This site on a TNT domain-containing protein from bacteria poses a mixed chemical problem. Its short strands and loops present aliphatic side chains, tyrosines, lysines and exposed backbone, so a binder has to cover greasy surface while satisfying the polar groups beside it.

Target sequence: MKLPVGTLVDRYGYPGGTFVSPVGTPYPMRALPPGSNQKPYTIYKVLKPIDNVAASKIMPWFGEIGLGIQYELPKSVKSYIEAEHLEEVKIGNVKN

Starting nanobody (VHH): EVQLVESGGGLVQAGGSLRLSCVASGITVRTSQLAWYRQPPGNERDWVATIYRRIILYADSVKGRFTVSRDNAKNTLYLQMNSLEPEDTATYYCWDVLNRIWGQGTLVTVSS

The predicted pose of the binder on its target:
């Protein structure tokens, strides 16, 4: 699938990874390994369409409910930031 | 079943204003990631704005002229369009990002 311009996604983890979620996916629905919520939490905006994204529903894992949607990017978040397909959303840059 | 219904489009003179509405059912506007897109005649859909909780983002072409807001009690998303230009002529669509659902669209025509 394609992530269109203006889409917000988020991640618990470092930019070297390839997995993001729809922004605001409840933490238990992500079924991440224990301790993942101690990693950086970052919101990204899609600046240019990202093609060939694999979307999947997460199964129950690590004692968590799962059932959230996970996006697997063809390249790392860092690669897409460098290519200007993703940009970190900083809290001070948004309007309420 | 998720539904989005846009309204408020019409004919307006350049420099004028319009407010579009997107009434949602099957989702909660307060907590959903929603967006406005527009499709000018004969062109592809262009991103206009995205709202998620306190985060509101605008395309550069509309920043300062358009404002997104919502009324949580009415489960409705709004697009206030000021200082309209003929280039703003398009069908405007509401989009539910998670469920990938479009509304039917509402036509805005800006005459000079």
């Amino acid at each position: 699938m394609k992530l269109p311009v203006g889409t917000l996604v988020d991640r618990y983890g470092y930019p070297g990874g390839t997995f993001v979620s729809p922004v605001g996916t409840p933490y238990p629905m992500r079924a991440l390994p224990p301790g993942s919520n101690q990693k950086p939490y970052t919101i990204y905006k899609v600046l240019k369409p990202i093609d060939n994204v694999a979307a999947s529903k997460i199964m129950p894992w690590f004692g968590e409910i799962g059932l959230g949607i996970q996006y697997e990017l063809p390249k790392s978040v860092k690669s897409y930031i460098e290519a200007e397909h993703l940009e970190e959303v900083k809290i001070g840059n948004v309007k309420n | 079943e998720v539904q989005l219904v846009e309204s408020g489009g019409g004919l307006v003179q350049a420099g004028g204003s319009l407010r579009l509405s997107c009434v949602a059912s099957g989702i909660t506007v307060r907590t959903s990631q929603l967006a406005w897109y527009r499709q000018p005649p004969g062109n592809e859909r262009d991103w206009v704005a995205t709202i998620y909780r306190r985060i509101i983002l605008y395309a550069d072409s509309v920043k300062g002229r358009f404002t997104v807001s919502r009324d949580n009690a009415k489960n409705t998303l709004y697009l206030q369009m000021n200082s309209l230009e003929p280039e703003d002529t398009a069908t405007y669509y509401c989009w539910d990002v998670l469920n990938r659902i479009w509304g039917q669209g509402t036509l805005v025509t800006v005459s000079s």

Residues are numbered sequentially along each chain, without an antibody numbering scheme. Every statement about binding is inferred from predicted structures, and nothing here has been measured.

In the starting model, the binder's Gln33 (CDR1), Tyr37 (framework) and Thr50 (CDR2) hydrogen bond to the backbone of target Leu8, Val5 and Gly6, respectively. Framework Trp47 and side chains from CDR2 and CDR3 pack around them. Each variant carries mutations in the binder and is compared with the parent, the best design up to that point.

## Variant 1: CDR3

Val97→His comes out ahead in the prediction. The valine only grazes target Thr7, whereas the histidine packs against Thr7 and Tyr71 and hydrogen bonds to the tyrosine. A polar ring with more reach plausibly suits these hydroxyl-bearing neighbours. The binder's Arg100 also settles against target Met1. His97 is carried forward.

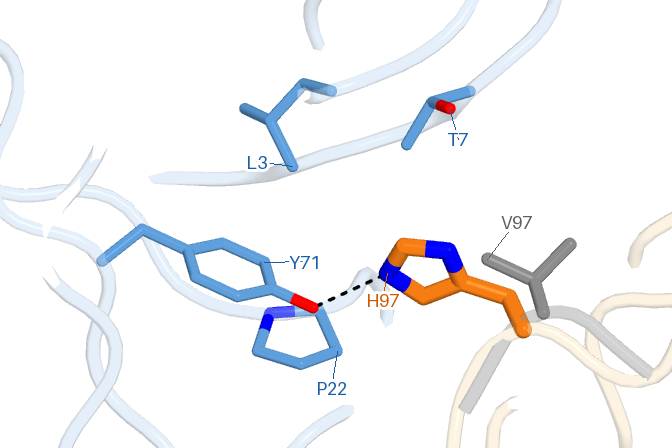
Val97→His near target Thr7, Pro22 and Tyr71, with the old side chain in gray, the new one in orange and target residues in blue. Here and below, any dashes link polar atoms that lie close in one sampled model; some don't hold up in repeat predictions, and the text doesn't count them.

## Variant 2: CDR2

Thr50→Leu falls far behind in the prediction. Threonine hydrogen bonds to the backbone of target Gly6 and packs on Leu8, but the variant has no reliable docked structure. Leucine is bulkier and has no hydroxyl, and either could matter so close to the target's backbone.

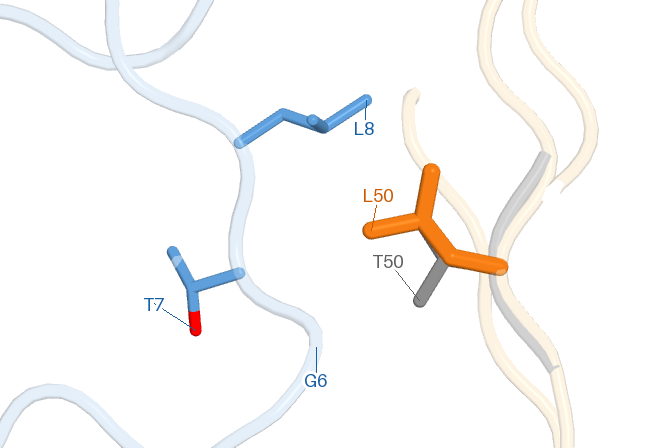
Thr50→Leu laid onto the parent's pose, beside target Gly6, Thr7 and Leu8.

## Variant 3: CDR2

With Tyr52→Trp/Ile55→Leu, the design comes out ahead in the prediction. In the parent, Tyr52 touches only target Val23, while tryptophan covers Val23, Gly24 and Val94. Leu55 keeps the isoleucine's contact with target Leu8 and adds Val89 and Ile91, although the binder's Leu57 loses touch with Leu8. Wider coverage of nonpolar surface is the likely benefit, but the credit cannot be divided. Both mutations enter the parent.

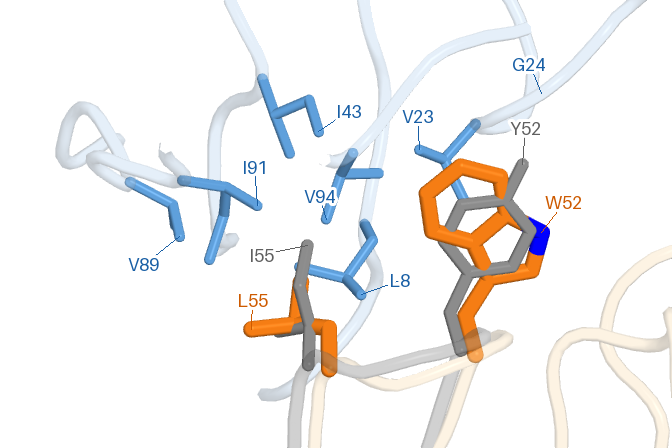
Tyr52→Trp/Ile55→Leu among target Leu8, Val23, Gly24, Val89, Ile91 and Val94.

## Variant 4: CDR2 and CDR3

Trp52→Leu/Arg100→Tyr lands far behind in the prediction. It replaces both the indole on target Val23, Gly24 and Val94 and the arginine on Met1. No trustworthy complex emerges, so this variant cannot show which mutation is responsible.

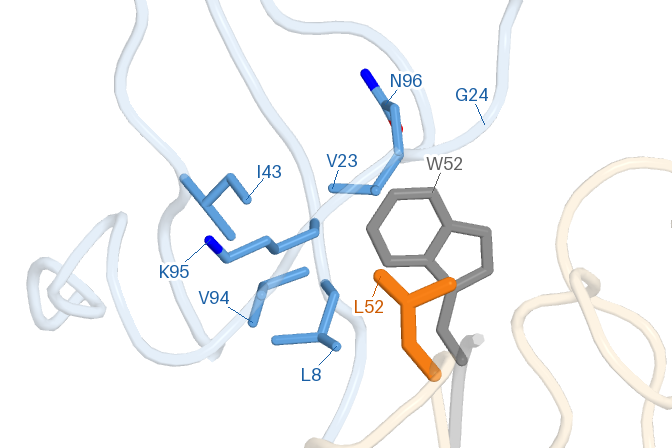
Trp52→Leu near target Val23, Gly24 and Val94.

## Variant 5: CDR3

The prediction puts Arg100→Gln behind the parent. Arginine packs on target Met1, while the shorter, neutral glutamine only brushes Met1 and Tyr71. The binder's His97 gains a contact with target Pro22, apparently too little to compensate. Length, charge or both may matter at position 100.

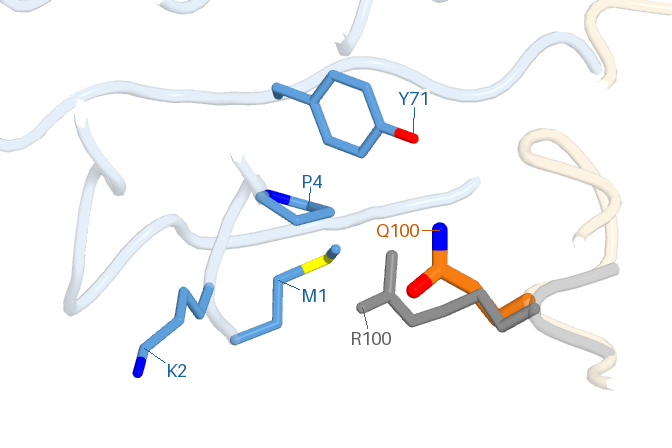
Arg100→Gln near target Met1, Lys2 and Tyr71.

## Variant 6: CDR2

Thr50→Val/Leu55→Tyr comes out far behind in the prediction, and its placement is uncertain. Valine has threonine's shape but lacks the hydroxyl beside target Gly6. Tyrosine brings a large ring with a polar tip to where leucine meets target Leu8, Val89 and Ile91. Either change could be costly.

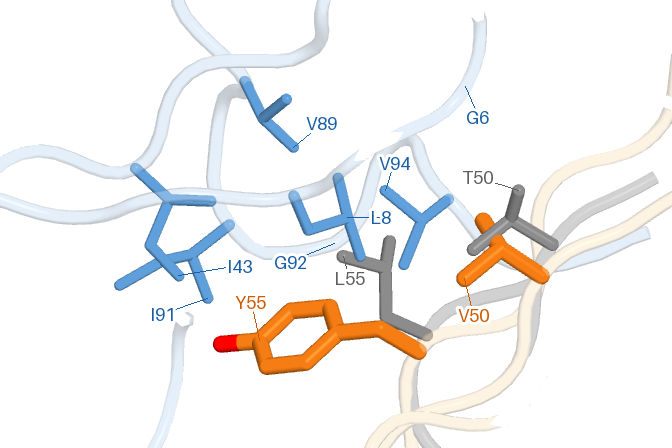
Thr50→Val/Leu55→Tyr near target Gly6, Leu8, Val89 and Ile91.

## Variant 7: CDR2 and CDR3

For Leu55→Tyr/Leu98→Phe, the predicted result is far behind the parent. Rings replace two leucines, one on the target's Leu8 patch and one on its Pro22, and the model finds no convincing arrangement. Tyr55 now features in two large setbacks, which suggests crowding, though it has a companion mutation each time.

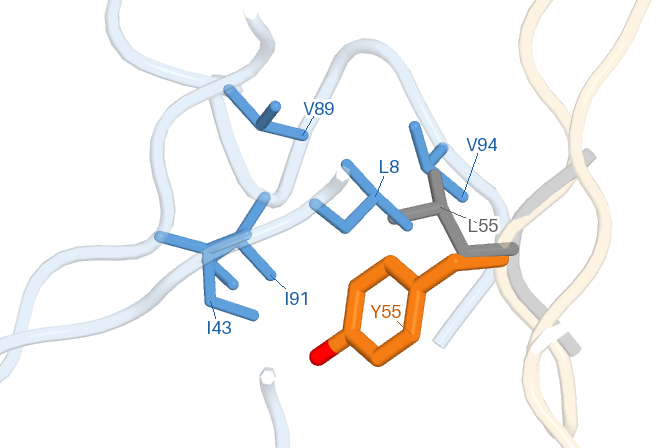
Leu55→Tyr near target Leu8, Val89 and Ile91.

## Variant 8: CDR2 and CDR3

Trp52→Tyr/Arg100→Gln comes out behind in the prediction. Tyrosine keeps the tryptophan's contacts with target Val23, Gly24 and Val94. Gln100 leaves target Met1, packing on Ile69 and hydrogen bonding to Tyr71 instead.

Elsewhere, the binder's Gln33 trades packing on target Val23 for a hydrogen bond to its backbone, and His97 bonds to the backbone of target Leu8. Binder Arg54 meets target Lys95, while binder Leu98 loses Pro22. The added hydrogen bonds do not yield a better design. Since Gln100 also trails on its own, Tyr52 need not be the cause.

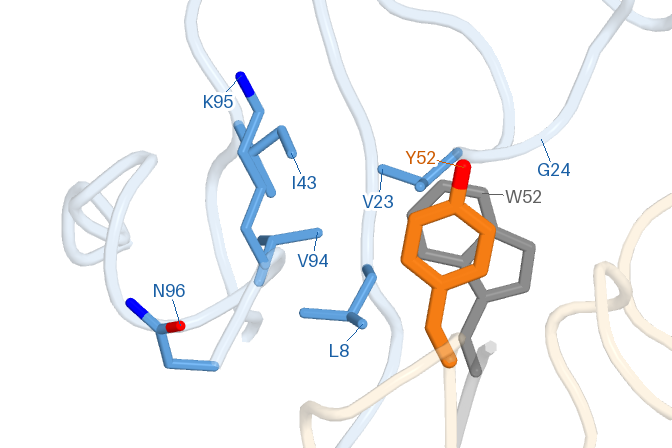
Trp52→Tyr near target Val23, Gly24 and Val94.

## Variant 9: CDR2 and CDR3

In the prediction, Trp52→Phe/Leu98→Ala drops far behind. Phenylalanine holds target Val23 and Gly24 but loses Val94, which the binder's Leu55 picks up. Alanine gives up the leucine's packing on target Pro22 and makes no lasting contact. Shrinking two nonpolar side chains probably leaves too much surface uncovered, with the share of each unknown.

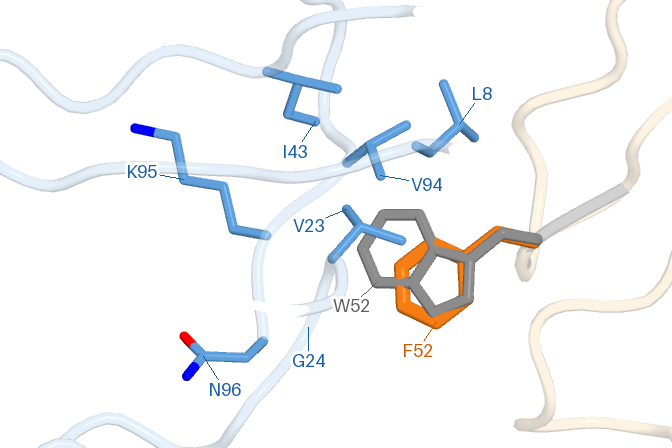
Trp52→Phe near target Val23, Gly24 and Val94.

## Variant 10: CDR2 and CDR3

Leu55→Lys/Leu98→Ile finishes far behind in the prediction, with no dependable binding geometry. Lysine would bring a charge to target Leu8, Val89 and Ile91, none of which can balance it. That is a plausible cause, but the altered branching beside target Pro22 may also contribute.

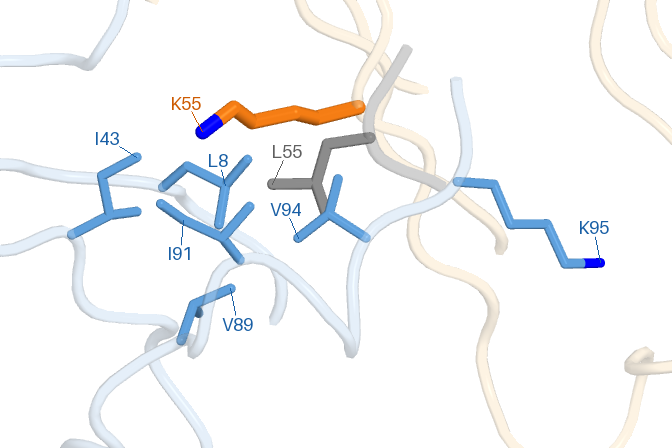
Leu55→Lys near target Leu8, Val89, Ile91 and Lys95.

## Variant 11: CDR2

Trp52→Gln leaves the design far behind in the prediction. Glutamine packs on target Val23 and hydrogen bonds to its backbone, but loses Gly24 and Val94. The binder's Gln33 and Leu55 let go of target Val23 and Val89, respectively, while its Leu57 regains Leu8. A hydrogen bond seems a poor exchange for a broad aromatic face here.

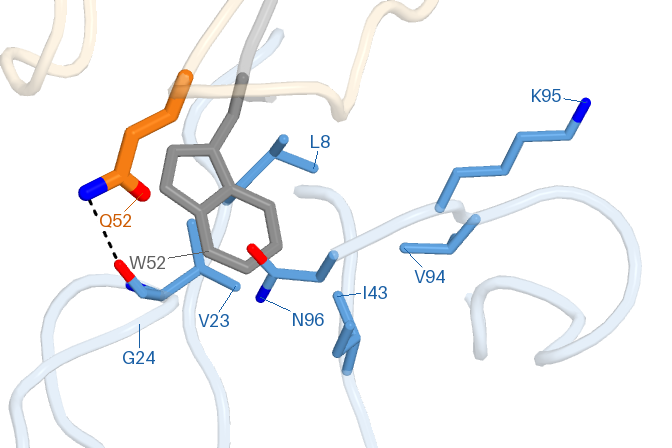
Trp52→Gln near target Val23, Gly24 and Val94.

## Variant 12: CDR3

Arg100→Val comes out far behind in the prediction. Valine loses target Met1 and only skims Ile69. The binder's His97 stops packing on target Tyr71, though its Leu57 recovers Leu8. Together with the milder loss for glutamine, this suggests that position 100 benefits from a long side chain with a polar end.

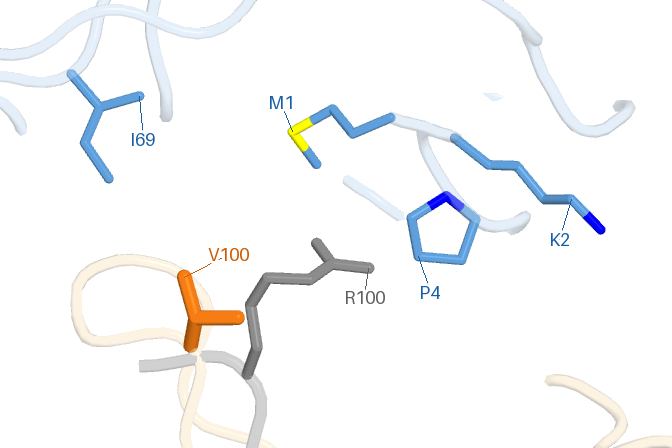
Arg100→Val near target Met1, Lys2 and Ile69.

## Variant 13: CDR2 and CDR3

The prediction places Thr50→Trp/Arg100→Ala far behind and cannot settle on a complex. An indole may not fit where threonine meets target Gly6 and Leu8, and alanine is probably too short to reach Met1. Both positions have already proved sensitive, so neither takes the blame alone.

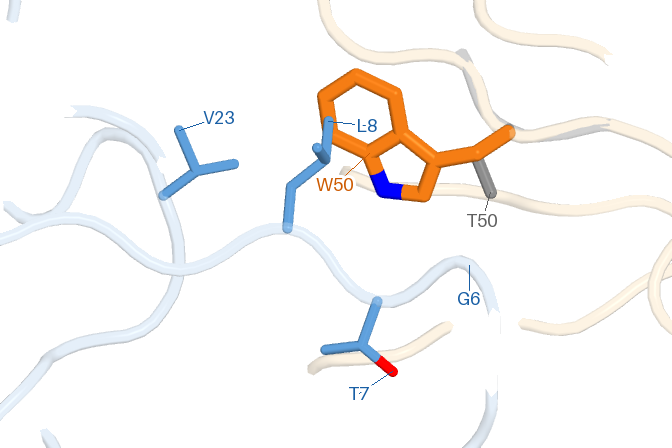
Thr50→Trp laid onto the parent's pose, near target Gly6, Leu8 and Val23.

## Variant 14: CDR2 and CDR3

Thr50→Val/His97→Trp ends up far behind in the prediction, without a credible docking. It removes the hydroxyl near target Gly6 and enlarges the ring that lies on Thr7 and bonds to Tyr71. Lost hydrogen bonding and crowding are both possible, and the pair does not separate them.

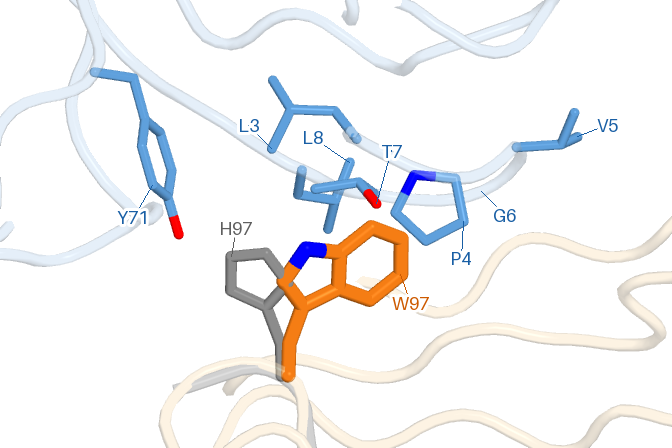
His97→Trp laid onto the parent's pose, near target Thr7, Leu8 and Tyr71.

## Variant 15: CDR2

With Thr50→Tyr, the design is far behind in the prediction and its position on the target is unresolved. Tyrosine has a hydroxyl, but carries it at the far end of a ring. Taken with the other replacements, this suggests that the space by target Gly6 and Leu8 calls for both small size and a nearby hydroxyl.

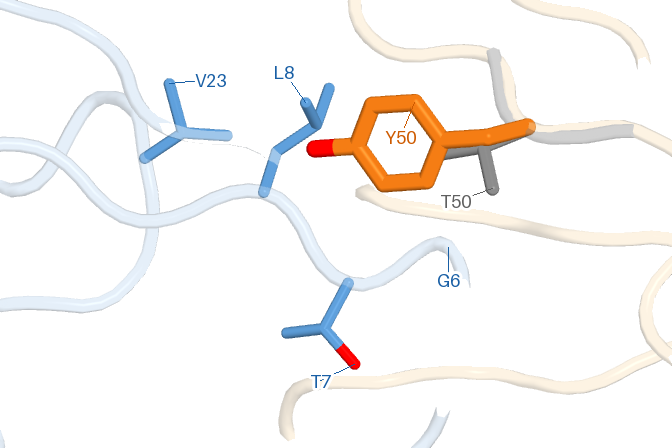
Thr50→Tyr laid onto the parent's pose, near target Gly6, Thr7 and Leu8.

## Variant 16: CDR2

Leu55→Pro comes out far behind in the prediction, and no well-supported pose remains. Proline lacks leucine's reach toward target Leu8, Val89 and Ile91. It also restricts the backbone and removes an amide hydrogen, so it may distort the loop.

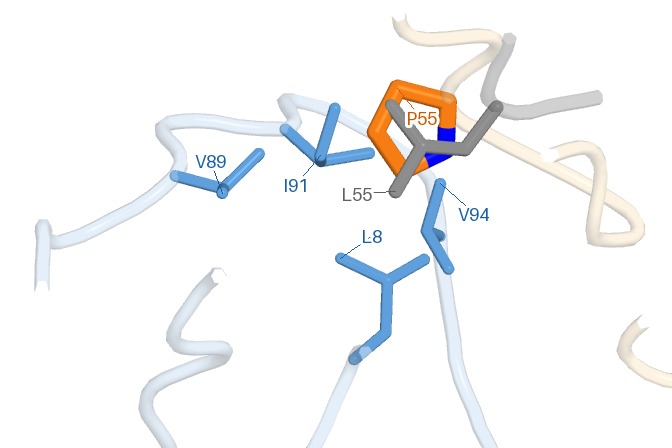
Leu55→Pro laid onto the parent's pose, near target Leu8, Val89 and Ile91.

## Variant 17: CDR2

Trp52→Leu, this time alone, sits far behind in the prediction. The contacts with target Val23, Gly24 and Val94 give way to an uncertain placement. This mutation could therefore account for variant 4, leaving Tyr100 unjudged. Hydrophobicity seems insufficient at position 52 without the breadth of a ring.

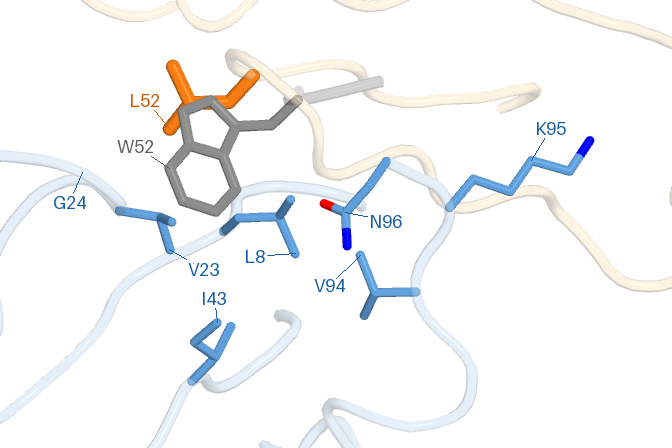
Trp52→Leu near target Val23, Gly24, Ile43 and Val94.

## Variant 18: CDR2 and CDR3

Leu57→Thr/His97→Asp comes out ahead in the prediction. Threonine keeps the leucine's packing on target Lys45 and adds a hydrogen bond to it, a sensible match for a lysine's greasy stem and charged tip. Aspartate loses the histidine's packing and hydrogen bond, and only lightly touches target Thr7, Pro22 and Tyr71. Its contacts do not explain a gain, and neither mutation is tested alone. Both are kept.

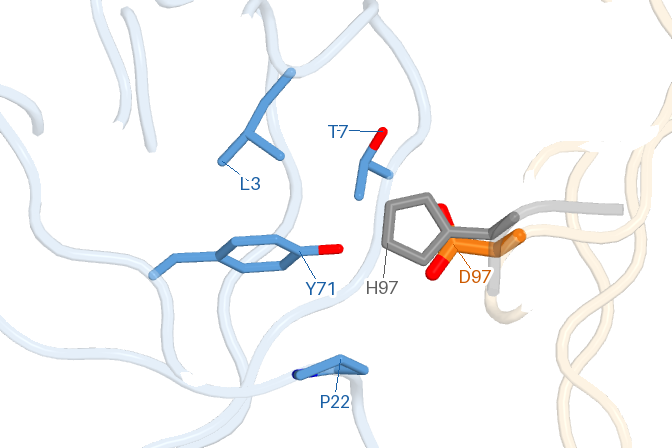
His97→Asp near target Thr7, Pro22 and Tyr71.

## The final design

Variant 18 is the best overall, differing from the start by Tyr52→Trp/Ile55→Leu/Leu57→Thr/Val97→Asp. It comes out far ahead of the start in the prediction, although confidence in its modelled interface is only moderate.

Final sequence: EVQLVESGGGLVQAGGSLRLSCVASGITVRTSQLAWYRQPPGNERDWVATIWRRLITYADSVKGRFTVSRDNAKNTLYLQMNSLEPEDTATYYCWDDLNRIWGQGTLVTVSS

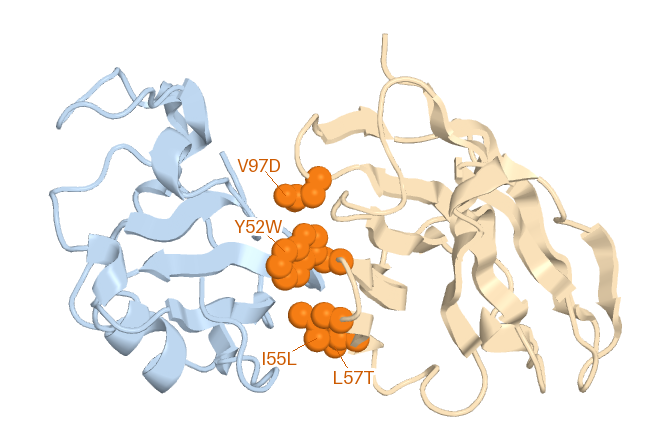
The whole final complex, with the target in pale blue, the binder in pale orange and side chains that differ from the start as orange spheres.

## What this target wants

The predictions favor a binder that pairs with the exposed backbone of target Val5, Gly6 and Leu8, here through Tyr37, Thr50 and Gln33, with Trp47 packed alongside. Of these, only position 50 is varied, and every replacement for its small, hydroxyl-bearing side chain belongs to a variant that falls far behind.

Around this core, they favor a broad aromatic at binder position 52 and a leucine at 55. In the final model, Trp52 covers target Val23, Gly24 and Ile43, and Leu55 meets Leu8 and Val89. Position 100 does best with arginine, which packs on target Met1 and, in the final model, hydrogen bonds to the backbone of Lys2. The case for Leu98 on target Pro22, Thr57 beside Lys45 and Asp97 near Tyr71 is softer, since it rests on paired mutations. At 97, a polar residue appears preferable to valine.

The predictions argue against added bulk at 50, leucine or glutamine at 52, proline at 55 and shorter side chains at 100. Tyrosine or lysine at 55 also looks risky, though neither is tested alone.